# Mutating a nanobody against a MarR family regulator

The target is a MarR family transcriptional regulator from Thioalkalivibrio.

Target sequence: MPEATTQPEPLKTLPEETRLQALRLLAENPELTQRELADELGISLGATNYVLRALIDQGWVKAENFRKSHRKRAYLYLLTPAGLAEKLRVTRAFLALKQAKYRAIEQEIETLRRELREETGA

Starting nanobody, 126 residues: EVQLVESGGGLVQAGDSLRLSCTASGRTTDNASVAWFRQAPGKEREFVSVIRLFVDDTDYADSVRGRFSISADSAKNTVYLQMNSLKPEDTAVYYCAVRDTFDDDEDFTEDTADHWGQGTQVTVSS

Computed backbone of the complex, before any changes:
Amino acid sequence: MPEATTQPEPLKTLPEETRLQALRLLAENPELTQRELADELGISLGATNYVLRALIDQGWVKAENFRKSHRKRAYLYLLTPAGLAEKLRVTRAFLALKQAKYRAIEQEIETLRRELREETGA
Amino acid sequence: EVQLVESGGGLVQAGDSLRLSCTASGRTTDNASVAWFRQAPGKEREFVSVIRLFVDDTDYADSVRGRFSISADSAKNTVYLQMNSLKPEDTAVYYCAVRDTFDDDEDFTEDTADHWGQGTQVTVSS
Repeated sequence: MPEATTQPEPLKTLPEETRLQALRLLAENPELTQRELADELGISLGATNYVLRALIDQGWVKAENFRKSHRKRAYLYLLTPAGLAEKLRVTRAFLALKQAKYRAIEQEIETLRRELREETGA
Repeated sequence: EVQLVESGGGLVQAGDSLRLSCTASGRTTDNASVAWFRQAPGKEREFVSVIRLFVDDTDYADSVRGRFSISADSAKNTVYLQMNSLKPEDTAVYYCAVRDTFDDDEDFTEDTADHWGQGTQVTVSS
């Protein structure tokens, strides 16, 4: 059977990092427009639309009319209680990851120190 | 590709009602905005109404406010324009247009539309 076409590597870690960045930005400033959010995330307006829609569909963010005018609407993008919980969960996960990396670095430093003692203690 | 098909146009008397439909074939995003524009003979195409699906928000040109109502049926990929108390000045070809991306800082204008329908004729006799 012909081999299936290899797909590009999944961007699994990028969606979670983008999710956290978006949640943090909106928690700090719910008045951000999508264009401003796109600028902060470093992605296109279309990609920002997708990210924000995903957060709303998950029930983590809601859009509310902030102010009504005859010509322009202003919107707030507010974290829901579930969104705050998700922001906390991901923050804790990143902290645990950093702590694990720190411990791994400590172990490598000790290995290098031992190697130097062995090579110079001779 | 997205294709838009308008329907529901026709010839009616002043004071009558009509309901226009705009049905999308192909996939539009849940972030889309859908607007109606119209063009009377010898005139420029003008904005009539918009529904912004991302935020579930609607707006209308002053000339139709209070008489026209825009709504959506997401299950059918269809947007409706209910036109009540029609006047001869409402005579035009009505076009639906889609903008795939919601921009909360920019109005939906003729220049910002991504896709256009072919139009449906509405004629209102006096």

The target site includes helical residues such as Gln34, Arg35, Leu45, Asn49 and Arg53, strand residues Tyr75 and Tyr77, and loop residues Thr33 and Arg73. The mutations fall in the nanobody's binding loops, CDR1 to CDR3, numbered sequentially rather than by an antibody scheme. All structures and outcomes here come from computation, not experiment.

## D57S and D105R

What happens when aspartates in CDR2 and CDR3 become serine and arginine? The mutant comes out behind the starting design in the prediction. Neither has a reliable placement on the target, so contacts cannot explain the difference.

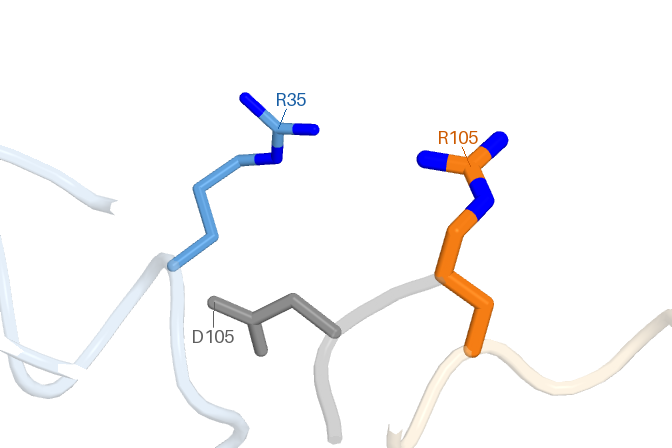
D105R near target Arg35, with the old binder laid onto the new pose (old side chain gray, new orange, target blue). Dashes in these pictures mark polar contacts in a single prediction; a bond that most other predictions lack is treated as absent in the text.

## F54S and D104S

Does putting a small serine in both CDR2 and CDR3 help? The prediction puts this pair behind. With no trustworthy pose before or after, the cause is unclear, and the starting design remains the baseline.

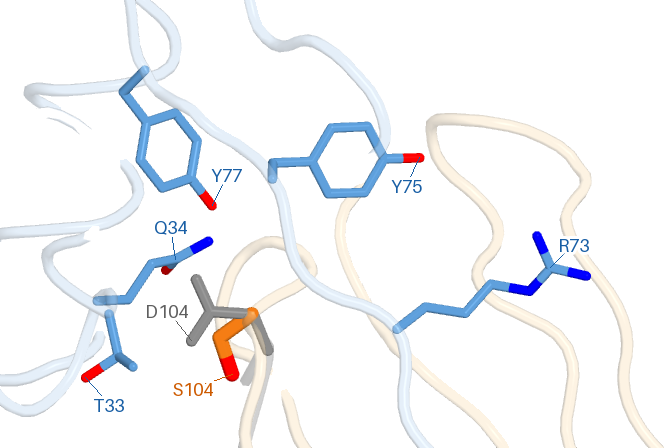
D104S with target Thr33, Gln34, Tyr75 and Tyr77.

## V55T and D104Y

How about a polar threonine in CDR2 and an aromatic tyrosine in CDR3? This mutant also comes out behind. Its position on the target is too uncertain to interpret.

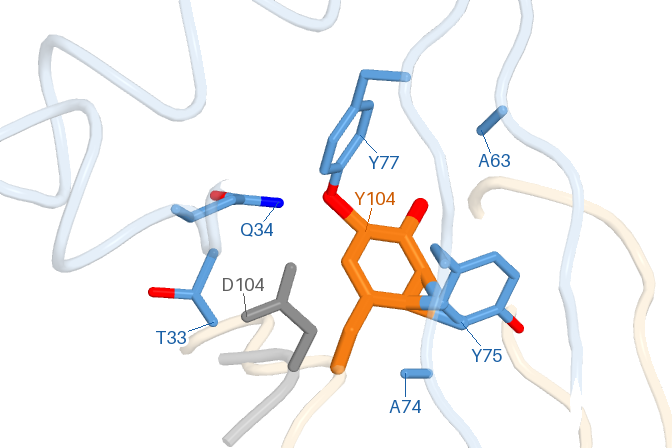
D104Y with target Thr33, Gln34, Ala63, Tyr75 and Tyr77.

## T29S and L53F

What comes of trimming a CDR1 threonine and adding a ring to CDR2? The mutant comes out ahead and becomes the baseline. A credible pose now emerges, though binder Ser29 makes no lasting contact and binder Phe53 only grazes target Arg53. Such sparse contacts do not explain the gain.

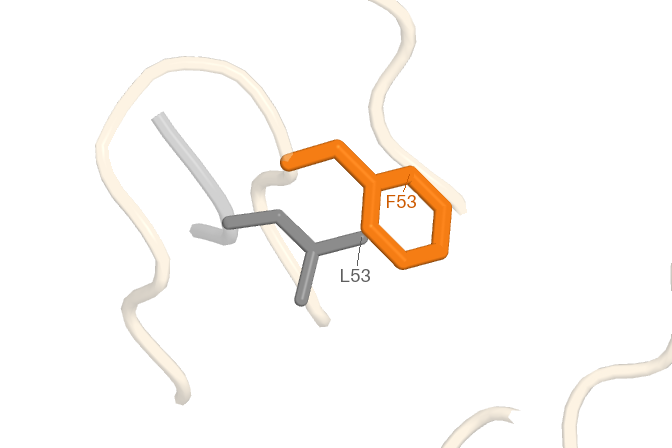
L53F, with no target residue near enough to draw.

## R27I and N31Y

Is CDR1 better off with isoleucine and tyrosine? In the prediction, it falls behind. In the baseline, binder Arg27 brushes target Glu3, while binder Asn31 rests against target Asn49 and hydrogen-bonds to target Arg53. The mutant has no dependable pose. Losing that bond or fitting in a bulky ring may be costly, but R27I could contribute too.

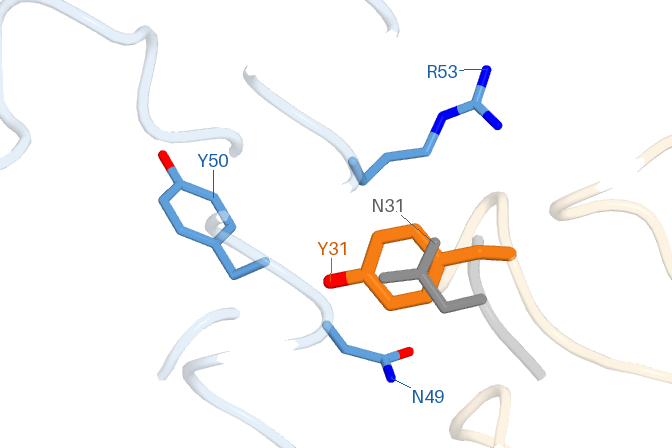
N31Y beside target Asn49, Tyr50 and Arg53.

## R52Q and D104K

What if CDR2 loses a positive charge and a CDR3 acid turns basic? The mutant comes out far behind. Binder Arg52 only skims target Tyr75, but binder Asp104 nestles among target Thr33, Gln34, Tyr75 and Tyr77, hydrogen-bonding to Tyr77 and the backbone of Gln34. A lysine side chain is longer and cannot accept hydrogen bonds, which may be why the mutant finds no clear pose.

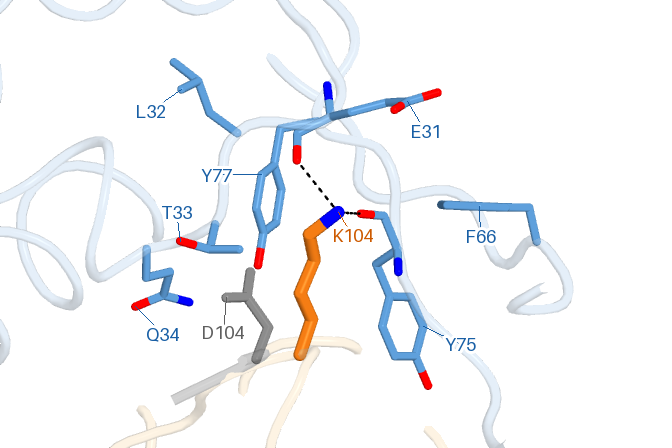
D104K among target Thr33, Gln34, Phe66, Tyr75 and Tyr77.

## D57S, T101H and F102W

Do larger CDR3 side chains pair well with a serine in CDR2? The trio lands far behind in the prediction. Beforehand, binder Asp57 hydrogen-bonds to target Tyr75, and binder Thr101 lightly touches target Leu45, Gly46 and Asn49. Binder Phe102 leans on target Tyr75 while its backbone bonds to target Asn49. No reliable pose survives, perhaps because of crowding, the loss of Asp57's bond, or both.

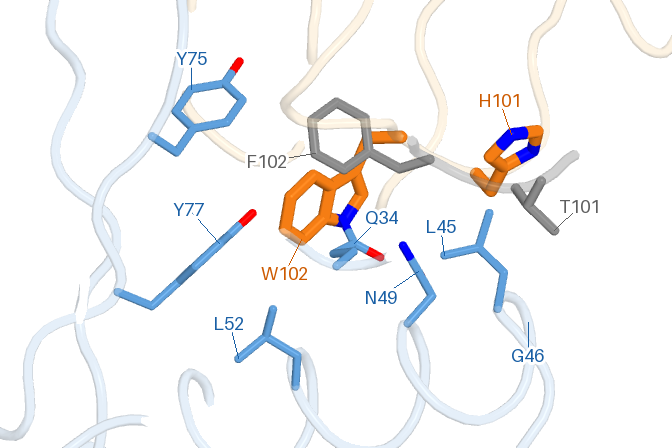
F102W and T101H near target Leu45, Gly46, Asn49 and Tyr75.

## D103I and D104Q

Can neighboring CDR3 acids be swapped for neutral residues? This mutant comes out behind, with an uncertain pose. Binder Asp103 normally forms a salt bridge with target Arg35 and sits against target Leu45. Isoleucine cannot make that bridge, and glutamine may be too long to reproduce binder Asp104's hydrogen bonds.

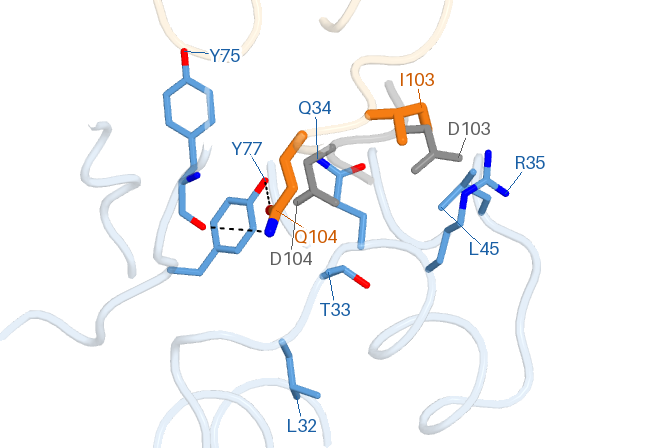
D104Q and D103I with target Gln34, Arg35, Leu45 and Tyr77.

## F54L and T101V

What do leucine in CDR2 and valine in CDR3 bring? The prediction places the mutant far ahead, and both mutations join the baseline.

Binder Leu54 keeps the phenylalanine's contacts with target Asn49, Leu52 and Arg53, but gives up Gln34 and Ile56. Binder Val101 settles against target Leu45 and Gly46, which threonine only grazed. Valine has a methyl in place of threonine's hydroxyl, plausibly a better match for this nonpolar patch.

Elsewhere, binder Val55 now meets target Ala63, binder Phe102 reaches target Gln34, and binder Asp105 hydrogen-bonds to target Thr33. The loops seem to seat better, though neither mutation can take sole credit.

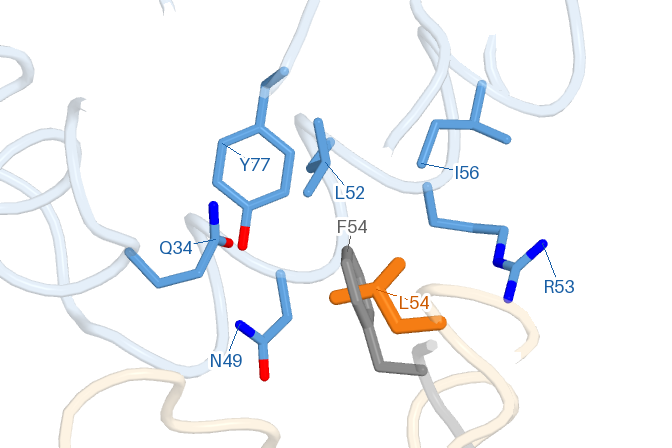
F54L with target Gln34, Asn49, Leu52, Arg53 and Ile56.

## D30N, A32Y and T112N

Does it matter if CDR1 gains asparagine and tyrosine, and CDR3 another asparagine? The mutant comes out about level, so the baseline stays. Binder Asp30's faint contact with target Tyr50 and Arg53 disappears, and none of the new residues steadily engages the target. Binder Asn31 and Asp105 lose their hydrogen bonds, but binder Arg99 also stops sitting near the like-charged target Arg35. These effects may cancel.

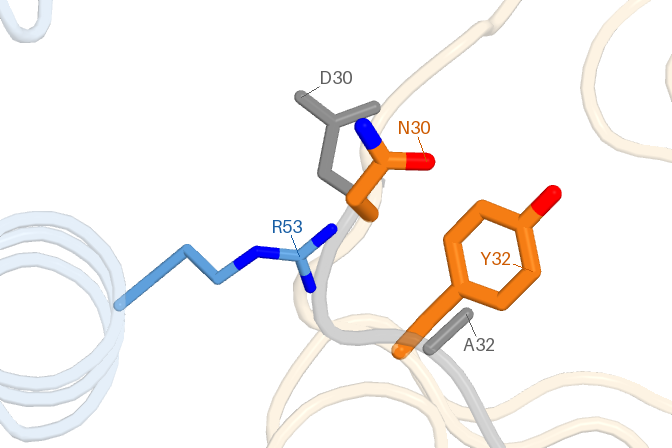
D30N and A32Y with target Arg53.

## N31I, A32Y and R52F

And if A32Y comes with a neighboring isoleucine and a CDR2 phenylalanine? This combination comes out ahead in the prediction, and all three mutations are carried forward.

The pose shifts. Binder Ile31 gives up the asparagine's contacts, while binder Tyr32, whose alanine predecessor had no steady contact, lies against target Asn49 and Arg53. Binder Arg52 had hydrogen-bonded to target Tyr75 but sat close to the positive target Arg73, and Phe52 now rests against that arginine. Binder Arg99 also leaves the vicinity of target Arg35, although binder Asp105 loses hold of target Thr33. Less repulsion and new aromatic packing may together outweigh the lost bonds.

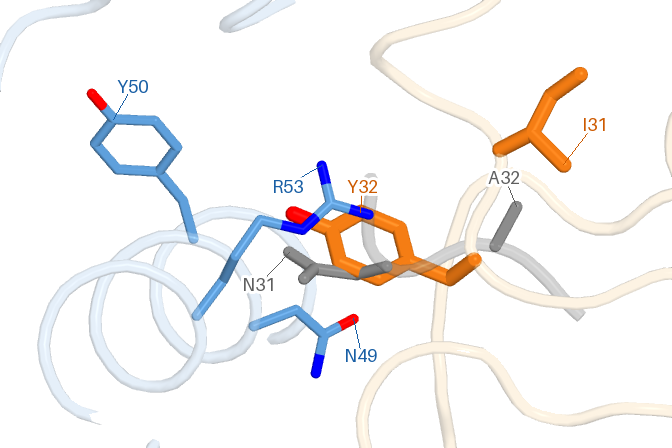
N31I and A32Y near target Asn49, Tyr50 and Arg53, with the old binder laid onto the new pose.

## F52I, D103V and E106D

How do two branched hydrophobic residues and a shorter acid fare? They come out far behind. Binder Ile52 still contacts target Arg73, but binder Val103 loses the salt bridge to target Arg35 and only brushes Gln34, Arg35 and Leu45. Binder Asp106, marginal as a glutamate, now bridges to that arginine, as does binder Asp105. These substitutes apparently fall short, perhaps because binder Leu54 also slips off target Asn49, and binder Phe102 off target Tyr75.

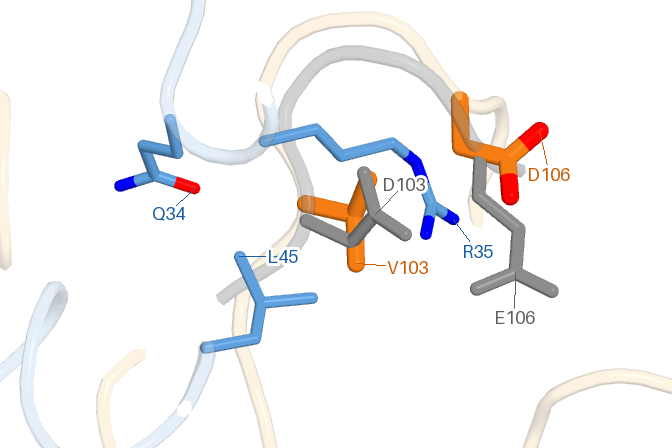
D103V and E106D beside target Gln34, Arg35 and Leu45.

## D104R and E106M

What if arginine and methionine replace two CDR3 acids? The mutant trails far behind in the prediction and cannot be placed reliably. Binder Glu106 has only glancing contact with target Arg35 and Arg73, so losing binder Asp104's hydrogen bonds seems the likelier cause. Extra positive charge may also suit this arginine-rich site poorly.

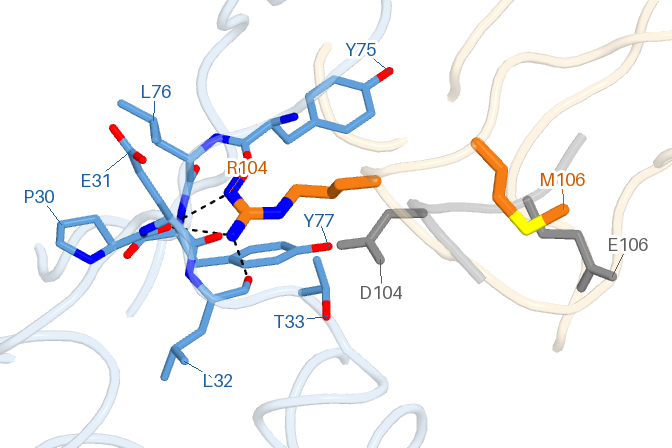
D104R and E106M near target Glu31, Thr33, Tyr75 and Tyr77.

## F102Y and D103F

Does CDR3 benefit from an added hydroxyl and another ring? The pair comes out far behind, without a convincing pose. Phenylalanine cannot replace binder Asp103's salt bridge to target Arg35, and the hydroxyl may disturb the fit that binder Phe102 has against target Gln34 and Tyr75.

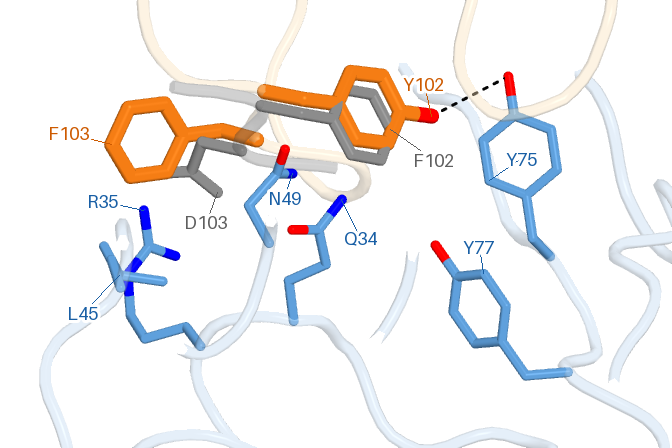
F102Y and D103F with target Gln34, Arg35, Leu45 and Tyr75.

## V101I and F102R

How does CDR3 take to a slightly larger aliphatic residue beside an arginine? The prediction leaves this mutant far behind, its pose unresolved. Isoleucine may overfill the spot where binder Val101 meets target Leu45, while arginine puts a flexible, charged chain where binder Phe102's ring lay against target Gln34 and Tyr75.

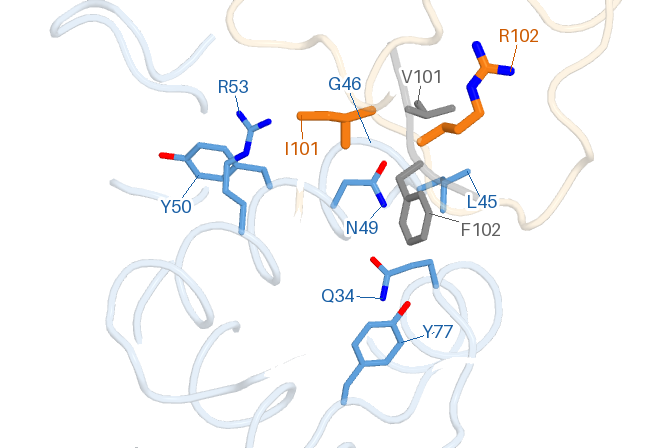
V101I and F102R near target Gln34, Leu45 and Asn49, with the mutant laid onto the earlier design's pose.

## The final design

The best design carries T29S, N31I, A32Y, R52F, L53F, F54L and T101V. It comes out far ahead of the start, with moderate confidence in its predicted interface.

Final sequence: EVQLVESGGGLVQAGDSLRLSCTASGRTSDIYSVAWFRQAPGKEREFVSVIFFLVDDTDYADSVRGRFSISADSAKNTVYLQMNSLKPEDTAVYYCAVRDVFDDDEDFTEDTADHWGQGTQVTVSS

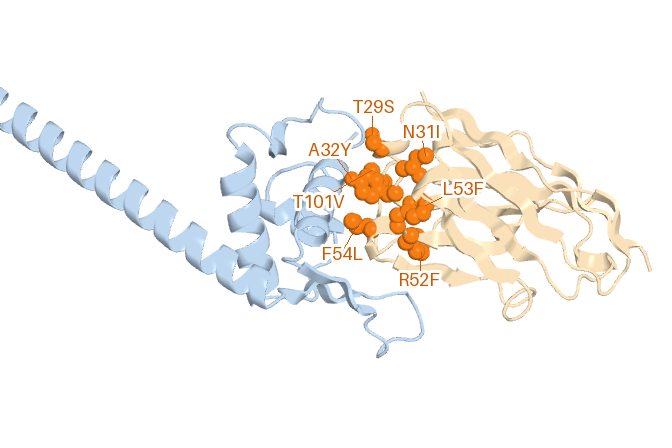
The final complex, with the target pale blue, the binder pale orange and the mutated side chains as orange spheres.

## What this target wants

Because the mutations came in groups, preferences at single positions are inferences. The predictions favor a CDR3 that runs from nonpolar to acidic: binder Val101 on target Leu45, binder Phe102 on target Gln34 and Tyr75, binder Asp103 paired with target Arg35, and binder Asp104 bonded to target Tyr77 and the Gln34 backbone.

Around that core, they favor medium-sized aliphatic residues, with binder Leu54 against target Leu52 and Ile56, and binder Val55 against target Ala63, Tyr75 and Tyr77. Aromatic rings suit the arginines, with binder Tyr32 on target Arg53 and binder Phe52 on target Arg73. Acids complete the modelled interface: binder Asp59 and Asp107 bridge to target Arg73, and binder Asp57 hydrogen-bonds to target Asn65 and Tyr75.

The predictions disfavor mutants that replace binder Asp103 or Asp104, enlarge positions 101 or 102, or add positive charge to CDR3.